# Shaping a nanobody against a RES domain protein

A tryptophan, with its broad indole ring, is the landmark of this site. It lies on a strand of the target, a RES domain-containing protein from Polyangiaceae, among loops and helices rich in charged residues. The binder is a 121-residue nanobody.

Target sequence: MTTTLGAHPDPPLDLATSPLPIAIYRRSWFRIHWLTREPLHFGRSGDNRFDAPDGEFGVLYAGKDARCAFIEVFGHATGVRFVEQSELAARGLARIAPRRPLRLVNLTGEGLARLGADARLTSGESYRAAHRWARAIHDHPRRPDGIAYVARHDPTRVCAALFERVSAELEVTRLGSLADPAHAALLARLLDTYKFGLV

Starting binder: QVQLQESGGGLVQAGGSLRLSCAASGRLFGIAVMGWYRQAPGKERELVATILTDGKTYYADSVRGRFTIARDNAKNTVYLQMNSLNPEDTAVYYCNALEPGSSDGGGKHYWGQGTQVTVSS

The two are predicted to dock like this:
């Protein structure tokens, strides 16, 4: 008989008076985005792990590098080994550079334990608790800029969920479609690293 | 309801030309990345050409310089002009529309029924 863990607990009511494990990030971040949309699109759909539960604020997702951004977009299902060429052509790579260091709540490693949370929050299939934690973090008096977490399919890669209020502090450089020849070497490395076929 | 309707396939001698058409609904045409794929007997389906809503195009290396993808926004139609055809271009050609999802990782593919192109030597 296999037992499953229960749903991750909601944030404690007194989280607002507790310290947050905030880390400072000076680096640029990378996003893979639909070319028909702005790279600085802060979504409210509820489809992503740290979205607001009722769409109260937007969230932008980015990786510490193009590799993290790639796996966050294309690595969504266990056992998926193919990416369609049209999917690559429809997406662009963008660099997002902060105008000031970002204050991110660090949910990597020890940060989860310091909040009384566990890996279900950052890697679990259900996002219900993660949405409520994102709102509690967003509304915390320390007013962090977002959440840092590990990539679901590559735990050595840090990604960020940036809250919409930080938008004015971000600069964007568009790097073009993933299908552009300028990205051929990058794409080849990513497909090889994660064992994706191209169809 | 969304449909893609292909036409223009047929038999042509090597060196000849064909023009494929794909009519899409107005809603889908306005937001989707349109493209053509082909599948030859015994082979996997492969991308031939893609056209974005802003008109930017991408081509497979095997067809670059011979094939041209274009869009007619007034008719909600994408065309594939195929010139200098050779027997290796023989395949079923499929129209594809990729509708962006609400997130960066989500999207929906729509496929036509396919139209046969046969190039005789």
């Amino acid at each position: 008989m296999t037992t499953t863990l229960g749903a991750h607990p909601d944030p404690p009511l007194d989280l607002a008076t507790s310290p947050l494990p905030i880390a400072i990030y000076r680096r640029s971040w990378f996003r893979i985005h639909w070319l028909t949309r702005e790279p600085l699109h802060f979504g409210r759909s509820g489809d992503n792990r740290f979205d607001a539960p009722d769409g109260e604020f937007g969230v932008l997702y980015a990786g510490k590098d193009a590799r993290c951004a790639f796996i966050e977009v294309f690595g969504h299902a266990t056992g998926v080994r193919f990416v369609e060429q049209s999917e690559l052509a429809a997406r662009g790579l963008a660099r997002i550079a902060p105008r000031r260091p970002l204050r991110l709540v660090n949910l990597t490693g020890e940060g989860l334990a310091r909040l009384g949370a566990d890996a279900r929050l950052t890697s679990g299939e259900s996002y219900r608790a993660a949405h409520r934690w994102a709102r509690a973090i967003h509304d915390h008096p320390r007013r962090p800029d977002g959440i840092a977490y590990v990539a679901r399919h590559d735990p050595t890669r840090v990604c960020a969920a940036l809250f919409e209020r930080v938008s004015a502090e971000l600069e964007v450089t568009r790097l073009g479609s993933l299908a552009d020849p300028a990205h051929a070497a990058l794409l080849a490395r990513l497909l090889d690293t994660y064992k994706f076929g191209l169809v | 309801q969304v449909q893609l309707q292909e036409s223009g396939g047929g038999l042509v001698q090597a060196g000849g030309s064909l023009r494929l058409s794909c009519a899409a609904s107005g809603r889908l045409f306005g937001i989707a990345v349109m493209g053509w794929y082909r599948q030859a007997p015994g082979k996997e389906r492969e991308l031939v050409a893609t056209i974005l809503t802003d008109g930017k195009t991408y081509y497979a290396d095997s067809v670059r310089g011979r094939f041209t993808i274009a869009r007619d926004n007034a008719k909600n139609t994408v065309y594939l002009q195929m010139n200098s055809l050779n027997p290796e271009d023989t395949a079923v050609y499929y129209c594809n529309a990729l509708e962006p999802g609400s997130s960066d990782g989500g999207g929906k593919h729509y496929w036509g029924q396919g139209t046969q192109v046969t190039v005789s030597s």

All structures here are modeled, so every effect on binding is a prediction rather than a measurement. Numbering runs sequentially along each chain, not by an antibody scheme.

At the start, the binder's framework and CDR2 meet the target's helix around Ser86, while CDR3 runs past that tryptophan, the target's Trp34. Each trial changes binder residues in the current lead, initially the starting design, and is judged against it.

## Trial 1: aspartate in place of Ser102, proline in place of Asp104

What follows when CDR3 moves a charge and acquires a ring?

Result: The pair is predicted to be beneficial and is carried forward. Ser102 hydrogen-bonds to the target's Asp47; Asp102 instead bonds to the target's Arg37, His41, Arg44 and Ser45, a loop whose donors suit a carboxylate, although the target's like-charged Asp51 is close. Pro104 trades a salt bridge with the target's Arg31 for packing on its Ile32, His33 and Val73. The binder's Lys56 also loses a salt bridge. Neither change can be credited alone.

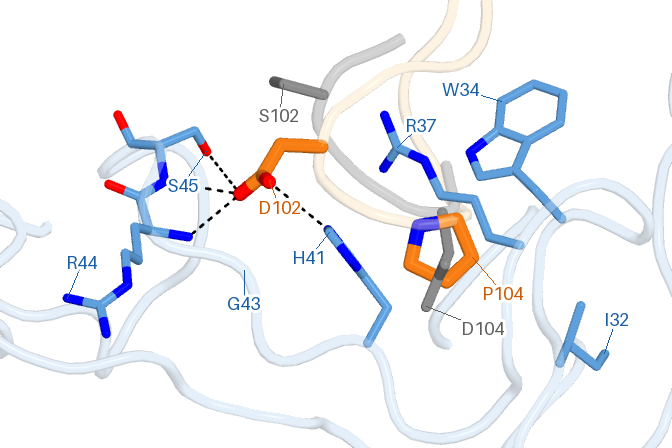
Asp102 and Pro104 with the target's Ile32, Arg37, His41 and Ser45; old side chains are gray, new ones orange and target residues blue. These views use one predicted model apiece and draw its polar contacts as dashes; the discussion ignores those that don't recur across predictions.

## Trial 2: leucine in place of Gly101

Does a side chain help at this CDR3 position?

Result: The variant is predicted to bind worse. Glycine's backbone hydrogen-bonds to the target's Trp34 and Arg37; leucine keeps only the Trp34 bond. Neighboring Asp102 gains a salt bridge to the target's Arg37 but loses backbone bonds to that loop. Glycine's flexibility probably lets CDR3 settle here.

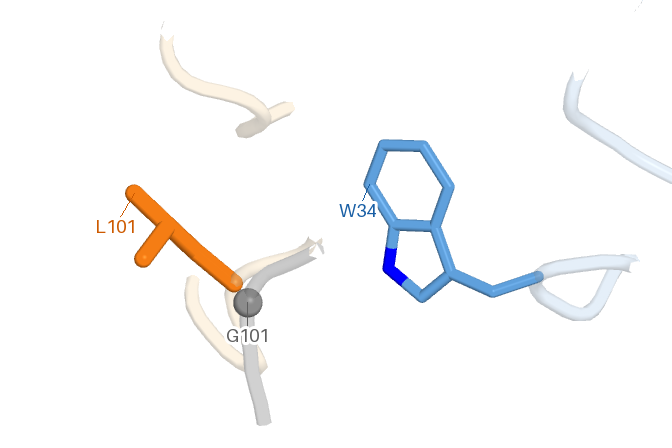
Leucine at 101 with the target's Trp34.

## Trial 3: glutamine in place of Pro100, tyrosine in place of Asp102

How does CDR3 take an amide and an aromatic ring?

Result: Predicted binding is far worse, and no reliable pose emerges. In the current lead, Pro100 rests on the target's Trp34 and Asp102 grips the polar loop; losing either could be responsible.

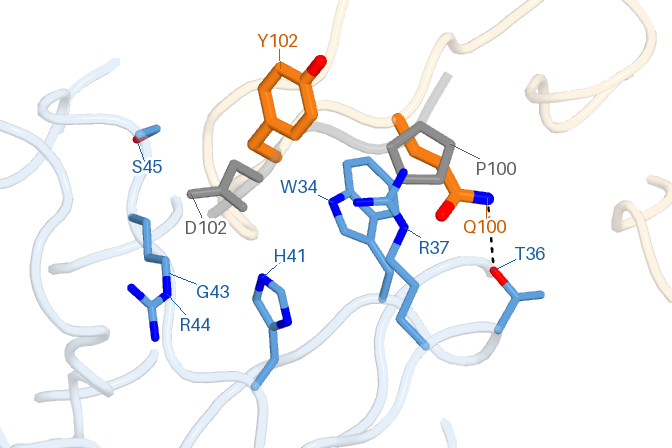
Gln100 and Tyr102 with the target's Trp34, Arg37 and His41.

## Trial 4: tryptophan in place of Tyr58

What does a larger ring do in CDR2?

Result: The change is predicted to be neutral and is not kept. Tyrosine lies against the target's Ala89 and Ala179, tryptophan against its Gln85. One packing surface apparently substitutes for another.

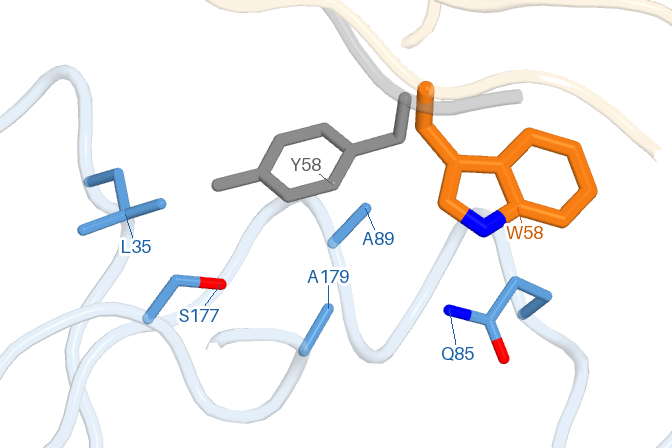
Tryptophan at 58 with the target's Gln85, Ala89 and Ala179.

## Trial 5: glycine in place of Tyr58, phenylalanine in place of Leu98, alanine in place of Ser103

What if CDR2 sheds a ring while CDR3 adds one and drops a hydroxyl?

Result: The combination is predicted to be strongly deleterious. Glycine cannot reproduce Tyr58's packing, and phenylalanine may fit poorly where Leu98 meets the target's Trp34 and Glu87. With the pose uncertain, these remain guesses.

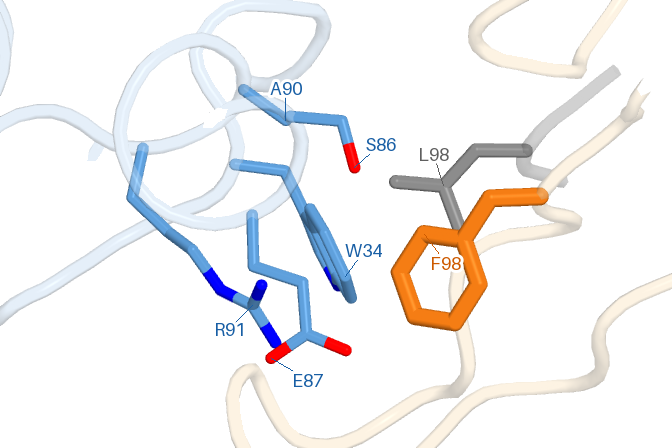
Phenylalanine at 98 with the target's Trp34 and Glu87.

## Trial 6: isoleucine in place of Leu52

Does branching matter at this CDR2 position?

Result: Predicted binding is about the same, so leucine stays. Both isomers touch the target's Leu35, a natural hydrophobic partner. Isoleucine also reaches the target's Thr36, without evident benefit.

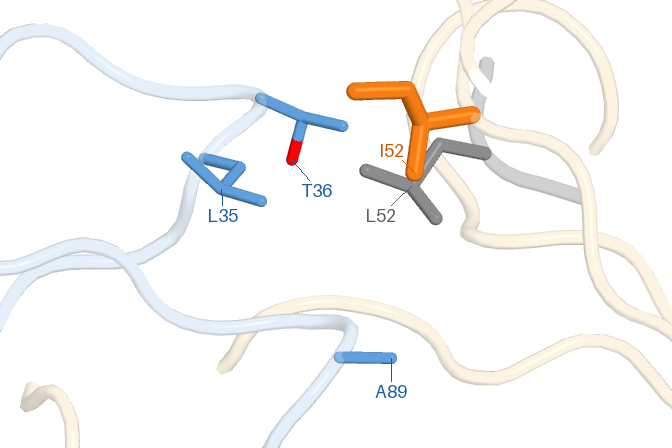
Isoleucine at 52 with the target's Leu35 and Thr36.

## Trial 7: tryptophan in place of Leu52, tyrosine in place of Asp102, valine in place of Gly107

How do larger side chains across CDR2 and CDR3 fare?

Result: This design is predicted to bind far worse. It has no dependable pose, so the cause is unclear. Gly107 only grazes the target's Trp34, making the loss of Asp102's carboxylate or crowding at 52 likelier suspects.

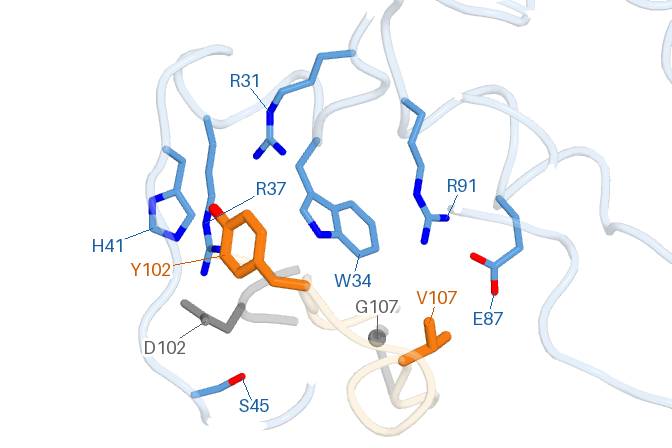
Tyr102 and Val107, laid onto the earlier pose, with the target's Trp34, Arg37 and His41.

## Trial 8: methionine in place of Tyr58, methionine in place of Ser103, glutamine in place of Pro104

What do long, flexible side chains offer?

Result: Together they are predicted to be deleterious. The pose shifts, and Met58 retains the target's Ala89 but not Ala179. Met103 exchanges a backbone bond to the target's Trp34 for one to Arg91 and packs on the target's Tyr61. Gln104 makes only glancing contacts where proline packs, and Asp102 loses its bonds to the target's His41.

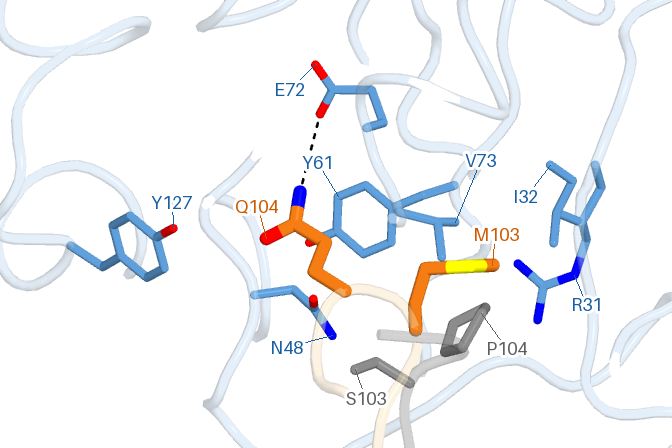
Met103 and Gln104, with the old binder laid onto the new pose, and the target's Ile32, Tyr61 and Val73.

## Trial 9: phenylalanine in place of Leu52, isoleucine in place of Ser103, serine in place of Gly107

Can added hydrophobic bulk and a relocated hydroxyl improve the fit?

Result: The prediction is for much worse binding, with no trustworthy pose. Branched isoleucine might disturb the backbone bond from 103 to the target's Trp34, or the ring might fit badly beside its Leu35.

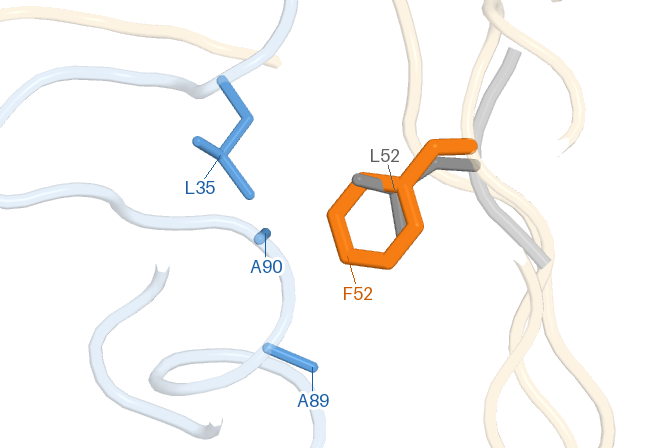
Phenylalanine at 52 with the target's Leu35 and Ala89.

## Trial 10: tyrosine in place of Leu52

What does an aromatic residue do here on its own?

Result: Tyrosine is predicted to be deleterious. It leaves the target's Leu35, packing on the target's Ala89 and hydrogen-bonding to its backbone instead. An aliphatic side chain seems to suit this spot better, consistent with the other variants at 52.

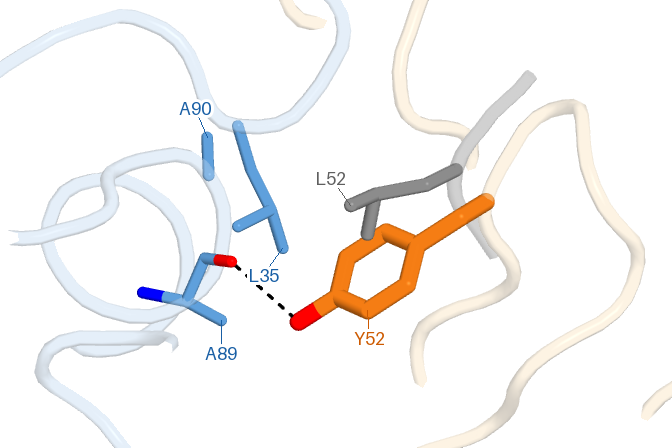
Tyrosine at 52 with the target's Leu35 and Ala89.

## Trial 11: aspartate in place of Gly101, lysine in place of Pro104, serine in place of Gly105

Does a more polar CDR3 suit this charged site?

Result: Binding is predicted to be far worse, and the model cannot place the binder with confidence. Losing Gly101's flexibility or Pro104's packing could explain this, but the changes cannot be separated.

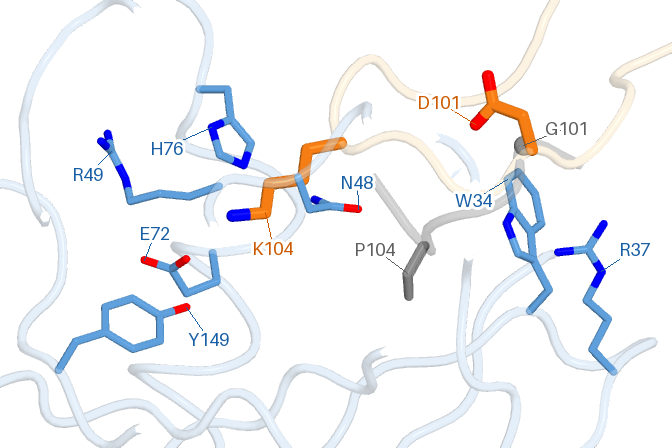
Asp101 and Lys104, laid onto the earlier pose, with the target's Trp34, Arg37 and Glu72.

## Trial 12: serine in place of Gly105

What does this CDR3 change do by itself?

Result: Serine is predicted to be beneficial and joins the current lead. Glycine merely brushes the target's Val73 and Arg91, whereas serine packs on Val73, probably filling a small gap. The binder's Leu52 gains contact with the target's Ala89, and Asp102 no longer sits close to the target's Asp51. Serine alone therefore does not explain trial 11.

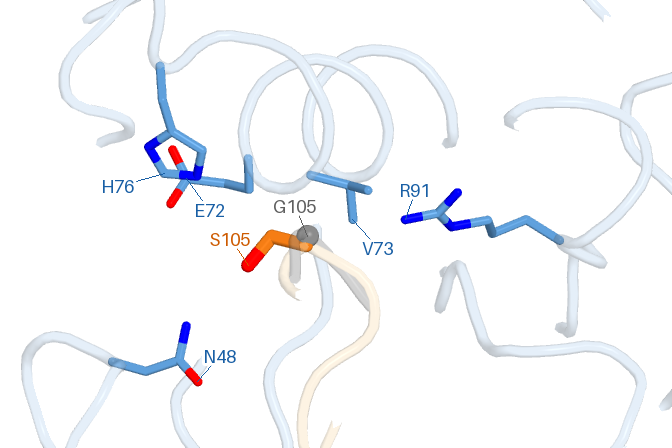
Serine at 105 with the target's Val73 and Arg91.

## Trial 13: tryptophan in place of Gly101, arginine in place of Ser105

Can CDR3 use side chains with longer reach?

Result: The pair is predicted to bind far worse. Arg105 keeps the target's Val73 and adds hydrogen bonds to its Asn48, Glu72 and His76. However, Trp101 loses the backbone bond to the target's Arg37, and Asp102 loses those to Arg37 and His41. The new contacts apparently cannot compensate.

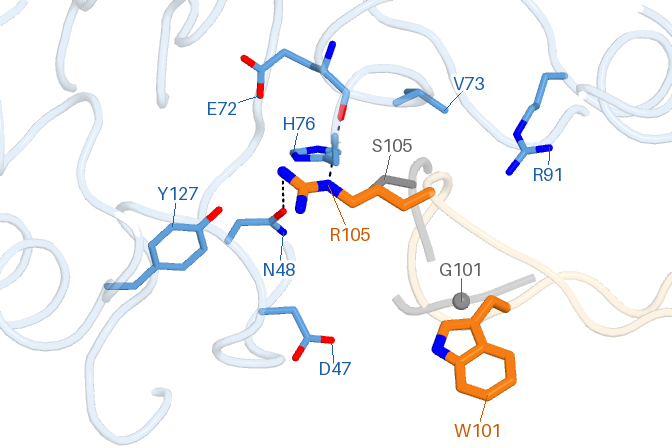
Trp101 and Arg105 with the target's Asn48, Glu72, Val73 and His76.

## Trial 14: proline in place of Tyr58, isoleucine in place of Pro104

What happens when CDR2 gains a proline and CDR3 gives one up?

Result: The exchange is predicted to be deleterious. Pro58 scarcely reaches the target's Ala89, where tyrosine packs broadly. Ile104 keeps the target's Val73 but leaves the Arg31–His33 strand for residues including Tyr61 and His76. The binder's Tyr37 also loses the target's Glu84.

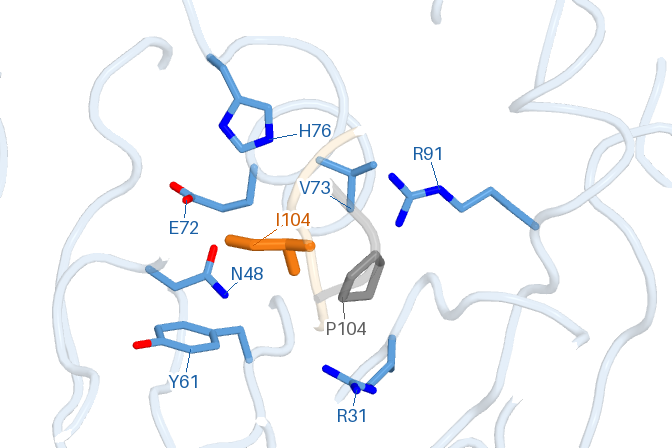
Isoleucine at 104 with the target's Arg31, Tyr61, Val73 and His76.

## Trial 15: isoleucine in place of Thr50, histidine in place of Leu98, leucine in place of Gly101

How does redistributing polarity between CDR2 and CDR3 fare?

Result: A large loss of binding is predicted, with no settled pose. Leu101 is unfavorable even alone. Altering Thr50, against the target's Ser86, and Leu98, against its Trp34, may add to the cost.

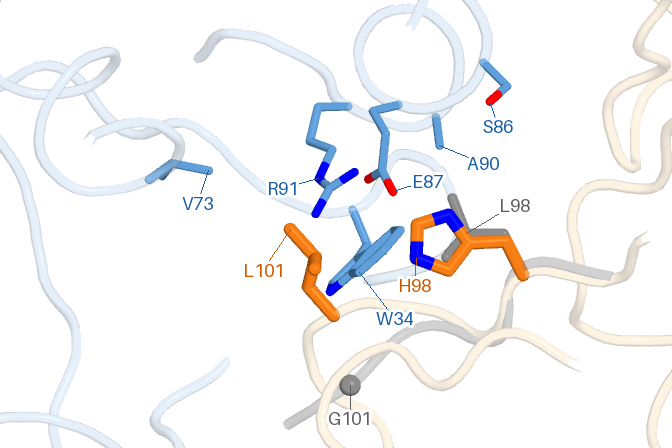
His98 and Leu101, laid onto the earlier pose, with the target's Trp34, Ser86 and Glu87.

## Trial 16: methionine in place of Leu98, lysine in place of Glu99, threonine in place of Gly101

What comes of reversing a CDR3 charge and altering nearby residues?

Result: These changes are predicted to be strongly deleterious. Met98 preserves leucine's contacts and adds the target's Ser86, while position 99 contributes little either way. With Thr101, backbone bonds from 101 and 102 to the target's Arg37 disappear, again implicating the missing glycine.

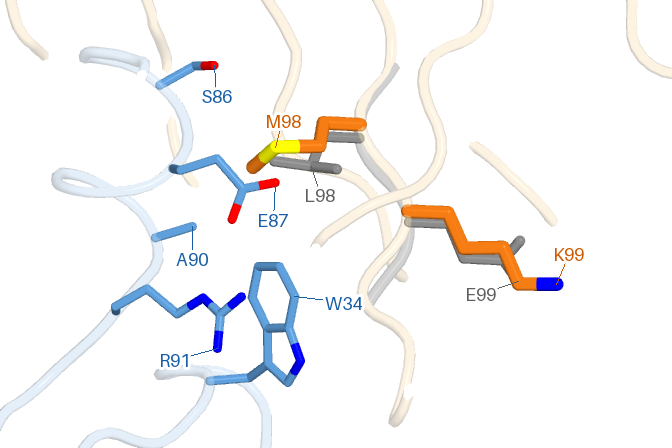
Met98 and Lys99 with the target's Trp34, Ser86 and Glu87.

## Trial 17: phenylalanine in place of Leu98, proline in place of Gly101, valine in place of Ser103

Would a stiffer, more hydrophobic CDR3 help?

Result: The variant is predicted to bind much worse and lacks a credible pose. Proline restricts the backbone and removes its amide hydrogen, while valine lacks the hydroxyl of Ser103, a residue now hydrogen-bonded to the target's Asn48. Any of the changes may contribute.

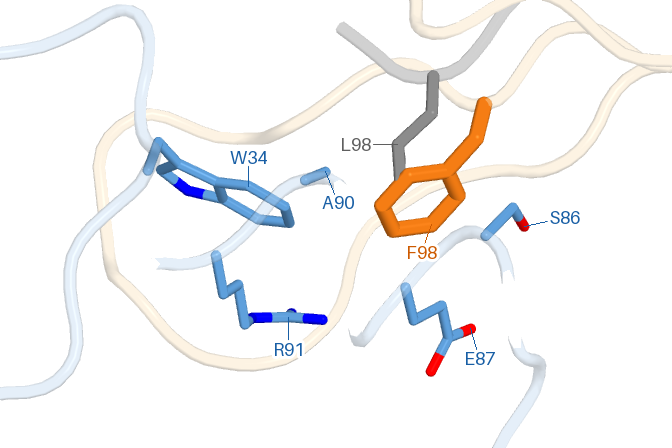
Phenylalanine at 98 with the target's Trp34 and Glu87.

## Trial 18: alanine in place of Thr57, threonine in place of Gly106, tyrosine in place of Lys108

What do these changes in CDR2 and late CDR3 bring?

Result: The set is predicted to be beneficial and is kept. Positions 57 and 108 make no stable target contact before or after, and Thr106 only skims the target's Trp34, Asp47 and Arg91. The binder's Thr53 gains packing on the target's Thr36, but it also does so in trials 13 and 14. The contacts do not explain the improvement.

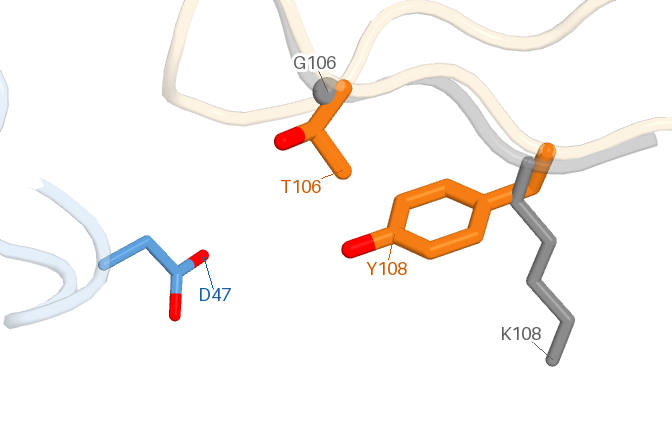
Thr106 and Tyr108 with the target's Asp47.

## What this target wants

The best design carries Ala57, Asp102, Pro104, Ser105, Thr106 and Tyr108. It is predicted to bind far better than the start, with moderate confidence in its interface.

Final binder: QVQLQESGGGLVQAGGSLRLSCAASGRLFGIAVMGWYRQAPGKERELVATILTDGKAYYADSVRGRFTIARDNAKNTVYLQMNSLNPEDTAVYYCNALEPGDSPSTGYHYWGQGTQVTVSS

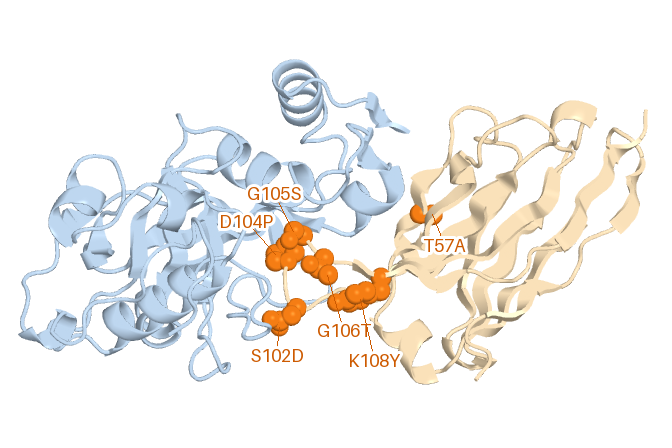
The final complex, target pale blue and binder pale orange, with side chains that differ from the start as orange spheres.

The predictions favor a CDR3 that follows the target closely. The binder's Leu98 and Pro100 supply nonpolar packing on the target's Trp34, Gly101 and Ser103 bond to it through their backbones, and Asp102 brings a carboxylate to the target's Arg37–Ser45 loop. Compact Pro104 and Ser105 cover the target's Val73. Among these positions, only 101 and 105 are tested singly.

Elsewhere, the models favor an aliphatic residue at binder position 52 and an aromatic one at 58. The binder's Tyr37 and His109 hydrogen-bond to the target's Glu84–Glu87 stretch, and Lys56 again pairs with the target's Asp180.

The predictions argue against any side chain at 101, rings at 52, and trading away Asp102 or Pro104, especially when new contacts come at the expense of the backbone bonds to the target's Arg37 and His41.